Antibody variants against secondary thiamine-phosphate synthase enzyme

This site on secondary thiamine-phosphate synthase enzyme mixes acidic side chains with exposed aromatic and aliphatic ones. Covering the nonpolar patches is favorable, but pulling water away from the neighboring carboxylates is costly, and a binder has to balance the two.

The target sequence is: MVFEESFTFLTSEYNQYILVTDKIEQAVRESGIKNGMVTAISKHTTAGITTNEALECLESDIDAFLARLVPEDHPYSHARMLSDYGSTAGNPTGHLKALLTGNHAHFVVRDGMVERGGAQEVYLCEFDGPSERTLIVQVMGD

The starting antibody Fv is: VH: QVQLVQSGAEVKKPGASVKVSCKASGYNFALRVLHWVRQAPGQGLEWMGYILSFKGEIKYNEKFRGKATMTSDTSASTAYMELSSLRSDDTAVYYCARVVMVIEAFYYWGQGTTVTVSS VL: DIVMTQSPSTLSASVGDRVTITCKASQDIDPNLAWYQQKPGKAPKLLISDAKTLESGVPSRFSGSGSGTEFTLTISSLQPDDFATYFCQQGNALPLTFGQGTKLEIK

Structure prediction before any mutation:
Amino acid sequence: MVFEESFTFLTSEYNQYILVTDKIEQAVRESGIKNGMVTAISKHTTAGITTNEALECLESDIDAFLARLVPEDHPYSHARMLSDYGSTAGNPTGHLKALLTGNHAHFVVRDGMVERGGAQEVYLCEFDGPSERTLIVQVMGD
Amino acid sequence: QVQLVQSGAEVKKPGASVKVSCKASGYNFALRVLHWVRQAPGQGLEWMGYILSFKGEIKYNEKFRGKATMTSDTSASTAYMELSSLRSDDTAVYYCARVVMVIEAFYYWGQGTTVTVSS
Amino acid sequence: DIVMTQSPSTLSASVGDRVTITCKASQDIDPNLAWYQQKPGKAPKLLISDAKTLESGVPSRFSGSGSGTEFTLTISSLQPDDFATYFCQQGNALPLTFGQGTKLEIK
């Protein structure tokens, strides 16, 4: 049995981290699937999906860490090619940050519940906003 | 310590223009979206638009297109909003505001700039 | 544009009362709703994001609930500091829109 639901988010910042755990849990509840797996997937090359603890300051640390690894002030080859297409076409840091976070999360579904740690939350990460982003949640099982 | 400090109150005649400033500190101004929101006396809040200086992106609420012009000076970490052809119904407090990365709402607000248009 | 309708427009209450303020959206915005408190001469203060998430430093007597198109702000035991105007705001679509406000007055 396969159940699928899509959620649309209007992001409001250049980089932004949106908690989507509740949407994943909602899709599992709506599926009626008791035992199996759930997958949350981004269709975007400049948005990511990752898991972490939802602490007040940790997200700032995550943002600063990614900014240090992928600094905006660097002559990326992708930006050089995109200068031929216009100023708004370039987003090399968004692509690289999305590469680092990945684009999916997976969980066991057990007894109709998402099997996760108590501190384990799921983020949709915006790396080239503001934008409209789609999260696909698919539940598969019994 | 994110701070948004706005320019002082303005009193203007109908037909004039006014330019409100919002100076940001405590974060990288160019890489964050800054919004403008107004509040007419005794009324609710109206979203006016945003600017993202790094991408050169500006979005206006259509209600204010042609009335408001948003600009920025990245080297001064300052956003500006100019209101043209002022009328009495442009009398309001004008706020700059910013969301945080983890919430979908305005956590940081400037103190507001009162613009009074009277004949 | 998504229309946000608050009720009541004015609410009179006493210290210790439980009060509720309702916000209704013209379409499904769940969970993209925020609540603000505003005192005279001050900028709005964010109380609740994502319909029910209490912001850091906001007293636990404030709570948010609701889903779909209808949302509620509750103050479980009203304190003197809570007399202010309250606004809801949707973040689901541009233009961002606010309710017209609810003035909470001392009875």

The structures are computed rather than measured, and whether a mutation strengthens, weakens or maintains binding is also assessed computationally. Numbering runs sequentially along each chain, and antibody residues are marked VH or VL.

Initially, VH Arg32, Val33, Arg98 and Val99 surround target Glu13, while VH Leu31, Leu52, Phe54 and Lys55 gather around target Tyr14. This design is the current lead until a variant betters it.

The first step, VH R32N/V102Y, is expected to give a much weaker binder. VH Arg32 normally lies against target Glu13 and forms a salt bridge with Asp63, while VH Val102 touches target Glu59. The variant cannot be placed reliably on the target. Lost charge or added bulk could be responsible, and both mutations are dropped.

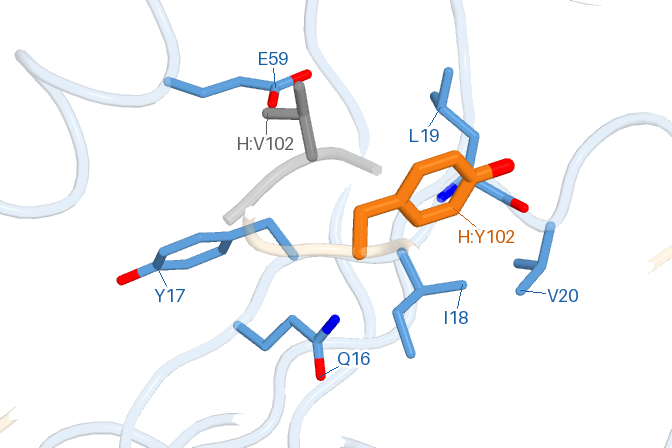
VH V102Y is overlaid on the earlier pose near target Tyr17 and Glu59, with the old side chain gray, the new one orange and target residues blue. Only one of the repeated predictions is pictured each time, with dashes for its possible hydrogen bonds; the description keeps to bonds found in a majority of the models.

With VH V33A, the prediction is a far weaker binder. VH Val33 hydrogen bonds to target Glu13 through its backbone and nestles against Glu13 and Pro130. Alanine has the same backbone, yet no trustworthy pose emerges, suggesting that valine's branched side chain provides important packing.

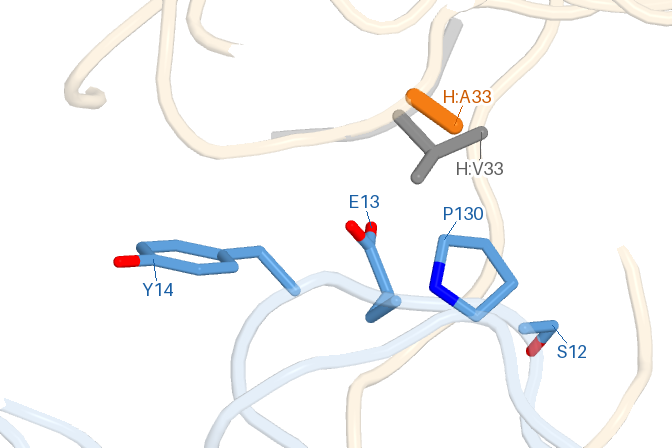
VH V33A is superimposed on the earlier pose beside target Glu13 and Pro130.

VH E57W is also expected to bind much more weakly. The glutamate only grazes target Pro130, and the tryptophan variant has no dependable placement. So slight a contact does not explain the loss, though the large ring may be hard to accommodate.

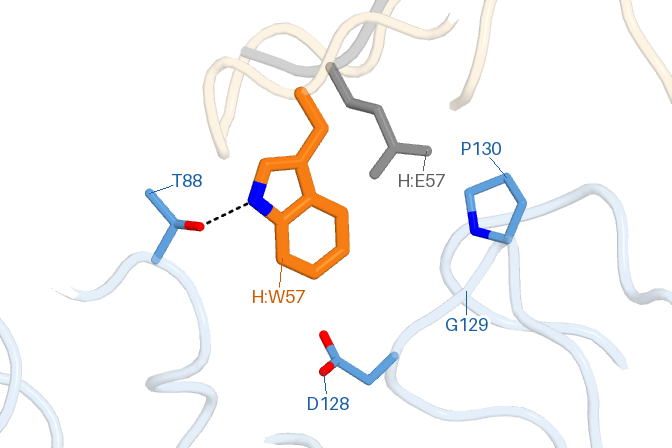
VH E57W is shown near target Asp128, Gly129 and Pro130.

Combining VH V33K/E104S yields a far weaker predicted binder. VH Val33's fit against target Glu13 and Pro130, and VH Glu104's against target Ile18, give way to an uncertain pose. Lysine may be too long for the valine's space despite the nearby acid, but its effect cannot be separated from serine's. The starting design remains the current lead.

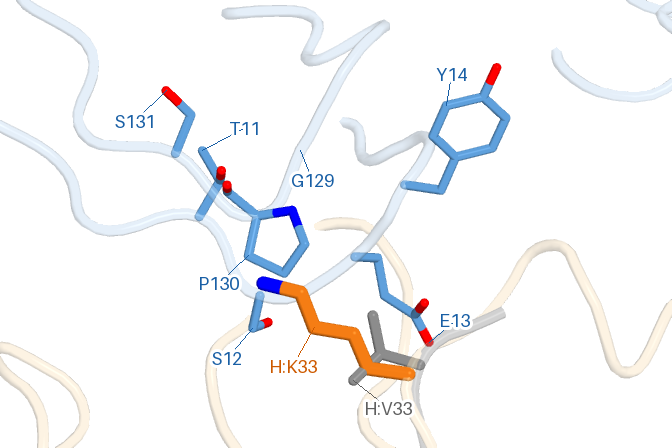
VH V33K is laid onto the earlier pose among target Glu13, Tyr14 and Pro130.

VH E104R is expected to be a much stronger binder and becomes the current lead. Where glutamate in this CDR-H3 position rests on target Ile18, arginine reaches both Ile18 and Gln16. The longer side chain appears to cover more surface, and reversing the charge probably suits this acidic site.

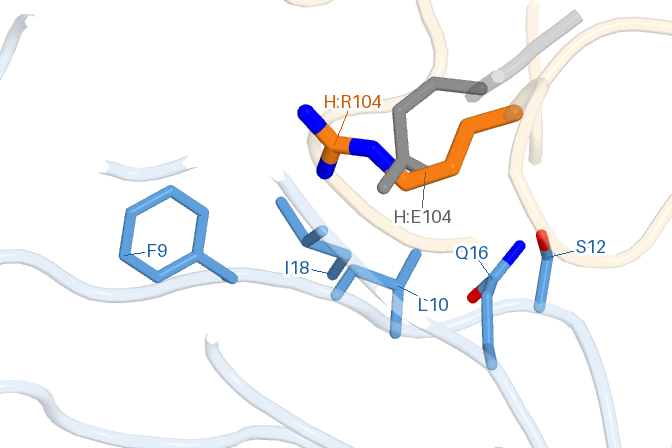
VH E104R appears with target Leu10, Gln16 and Ile18.

Next comes VH F54W/R104L, predicted to be a weaker binder and not kept. VH Phe54 leans on target Tyr14, whereas tryptophan contacts and hydrogen bonds to both Tyr14 and Glu72. Leucine, however, gives up the arginine's packing and merely brushes target Ser12 and Gln16. The VH Arg98 salt bridge to target Glu13 and the VH Met101 backbone bond to target Tyr17 also disappear, and these losses plausibly outweigh the gains.

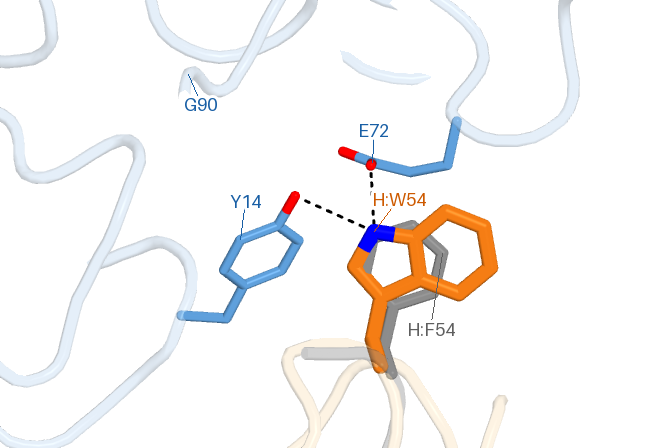
VH F54W is drawn beside target Tyr14 and Glu72.

VH V100G/M101L gives a stronger predicted binder, and both mutations carry forward. VH Val100 hardly meets target Gln16, but glycine bonds to it through the backbone, perhaps helped by its flexibility. VH Leu101 keeps methionine's backbone bond to target Tyr17 and its packing on Tyr17 and Asp63, while losing Ser60. Either mutation could account for the gain.

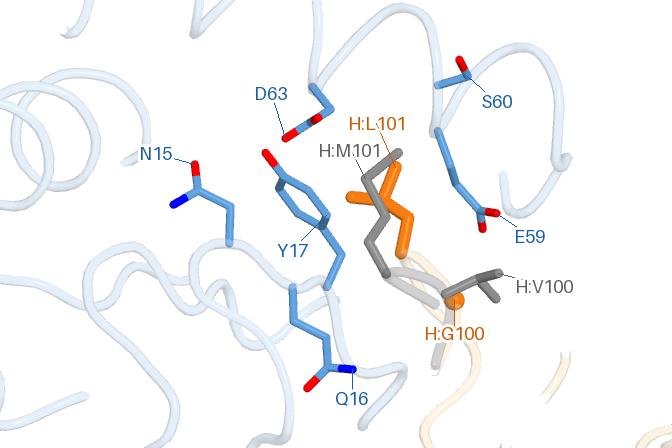
VH V100G/M101L is shown with target Gln16, Tyr17, Ser60 and Asp63.

VL A93T is expected to be a comparable binder, leaving the current lead in place. Both alanine and threonine only skim target Leu10, so the added hydroxyl and methyl appear to have little to do.

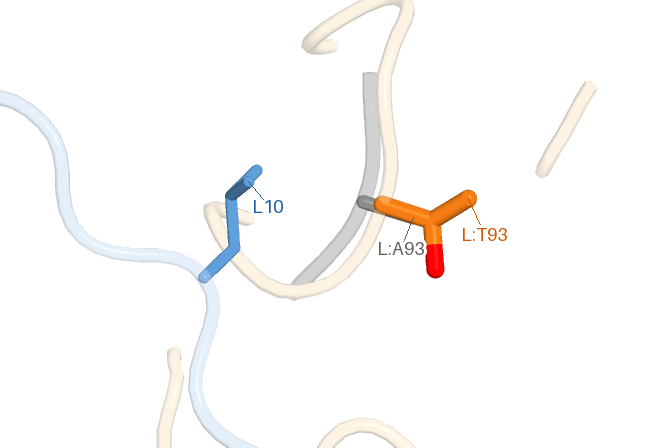
VL A93T sits near target Leu10.

VL G91R leaves predicted binding about unchanged and is not adopted. Glycine's faint contact with target Leu10 is replaced by a hydrogen bond from arginine to target Ser12. That bond may only repay the cost of desolvating and ordering a long, charged side chain.

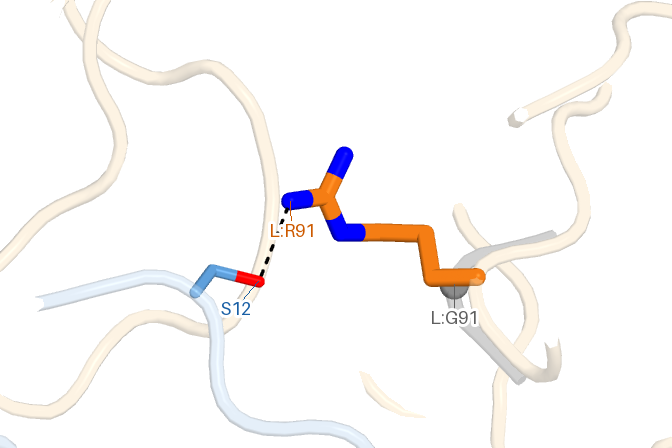
VL G91R is pictured with target Ser12.

The step pairing VH F54I with VL N92T is expected to give a binder about as strong as the current lead, which stays. Isoleucine retains phenylalanine's contact with target Tyr14 but loses Glu72, and either residue at VL 92 scarcely reaches target Leu10. An aromatic ring at VH 54 seems dispensable, at least in this pairing.

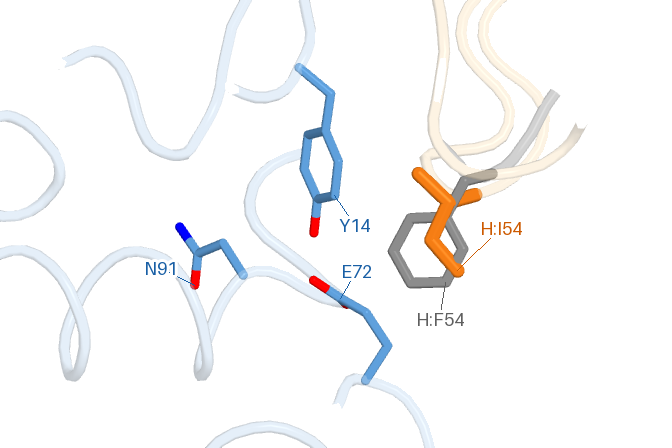
VH F54I appears alongside target Tyr14 and Glu72.

VH L31Y/V33H produces a much weaker predicted binder and is set aside. Tyrosine keeps leucine's contact with target Glu72 but loses Tyr14. Histidine adds a hydrogen bond to target Glu13 and trades Pro130 for Tyr14. Although VH Leu101 gains target Glu59, VH Arg98 loses its salt bridge, and VH Lys55 loses its bonds to the backbone of target Asp128 and Gly129. The larger residues may be displacing well-paired neighbors.

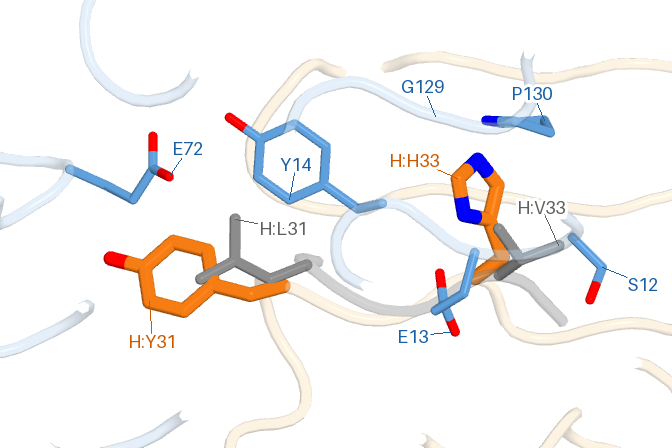
VH L31Y/V33H is shown among target Glu13, Tyr14, Glu72 and Pro130.

VL G91Y is expected to be a stronger binder and takes over as the current lead. Tyrosine, like glycine, makes only glancing contact with target Leu10, so direct contacts do not explain the improvement. The ring might instead support the neighboring CDR-H3 loop.

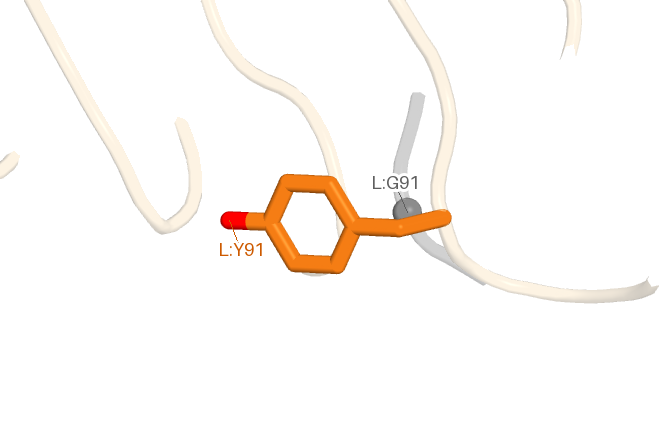
VL G91Y is shown with no target residue close enough to draw.

VL Y91L is predicted to bind more weakly, so tyrosine stays. The marginal contact with target Leu10 persists, but VH Gly100 loses its bond to target Gln16, and VH Arg104 loses one it now makes to the backbone of target Leu10. This fits a supporting role for tyrosine that glycine, arginine and leucine fill less well.

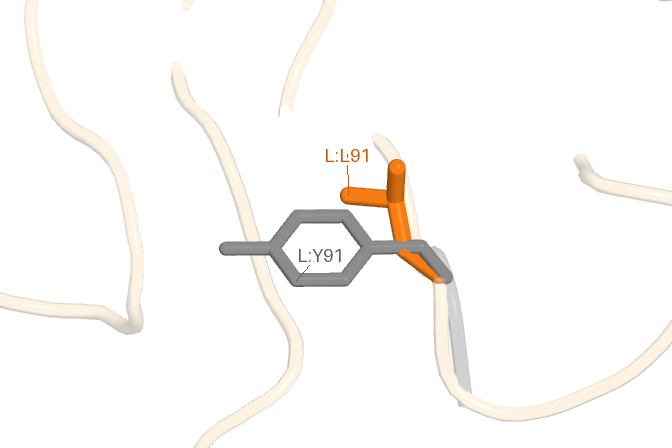
VL Y91L is pictured without target residues, as none lies near enough.

For VH L101V/R104E, the expectation is a far weaker binder, and neither mutation is kept. Valine loses leucine's hold on target Tyr17 and Asp63 and just grazes Glu56, which VH Val102 now contacts. Glutamate bonds to target Gln16 but gives up the arginine's contacts with Leu10 and Ile18. The salt bridges of VH Arg32 and Arg98 break, and VH Leu31 leaves target Glu72. Restoring the negative charge probably contributes, given the result for VH E104R alone.

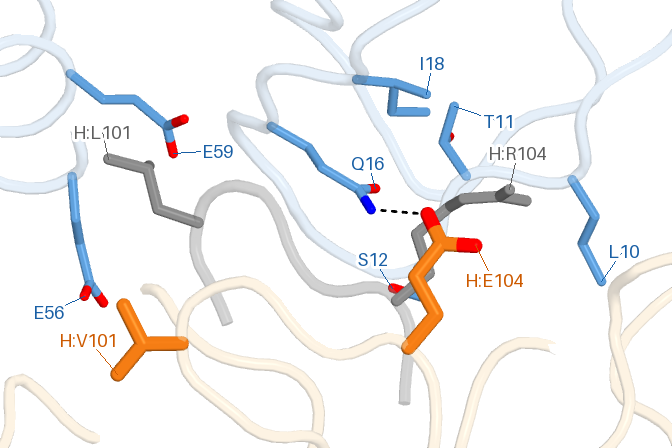
VH L101V/R104E is drawn with target Leu10, Gln16, Ile18 and Glu56.

VH V102S with VL P31D is expected to be a stronger binder, and both are retained. Valine's packing against target Tyr17 and Glu59 becomes a serine hydrogen bond to Glu59. Where proline rests against target Lys23, aspartate forms a salt bridge, and VL Asp30 joins in, although VH Arg104 loses its packing on target Gln16. Both mutations give a charged target residue a polar partner, so either or both may help.

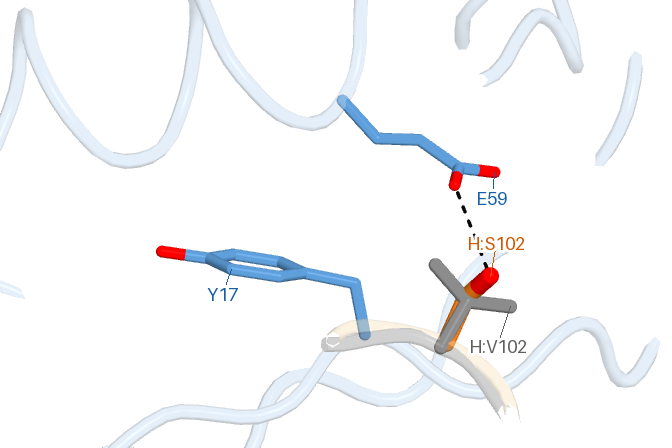
VH V102S is shown beside target Tyr17 and Glu59.

The best design of the series carries VH V100G/M101L/V102S/E104R and VL P31D/G91Y, and is expected to be a much stronger binder than the start.

Its sequence is: VH: QVQLVQSGAEVKKPGASVKVSCKASGYNFALRVLHWVRQAPGQGLEWMGYILSFKGEIKYNEKFRGKATMTSDTSASTAYMELSSLRSDDTAVYYCARVGLSIRAFYYWGQGTTVTVSS VL: DIVMTQSPSTLSASVGDRVTITCKASQDIDDNLAWYQQKPGKAPKLLISDAKTLESGVPSRFSGSGSGTEFTLTISSLQPDDFATYFCQQYNALPLTFGQGTKLEIK

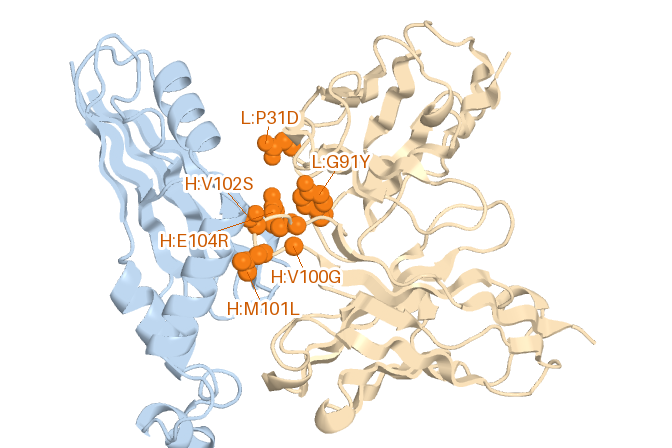
The final complex shows the target in pale blue and the antibody in pale orange, with side chains that differ from the start as orange spheres.

The predictions favor a binder that meets the target's acids with positive charge: VH Arg32 at Asp63, VH Arg98 at Glu13 and VH Lys55 at Asp128. They favor valine at VH 33 and nonpolar cover for target Tyr14 from VH 31, 52 and 54. In CDR-H3, the preferred pattern is backbone bonding from VH Gly100 and Leu101 to target Gln16 and Tyr17, with arginine at VH 104. Tyrosine is preferred at VL 91, as is the combination of VH Ser102 facing target Glu59 and VL Asp31 facing target Lys23.

They argue against glutamate at VH 104, tryptophan at VH 57, and shrinking, or probably enlarging, VH Val33. New hydrogen bonds look like a poor trade when existing salt bridges and backbone bonds are lost along the way.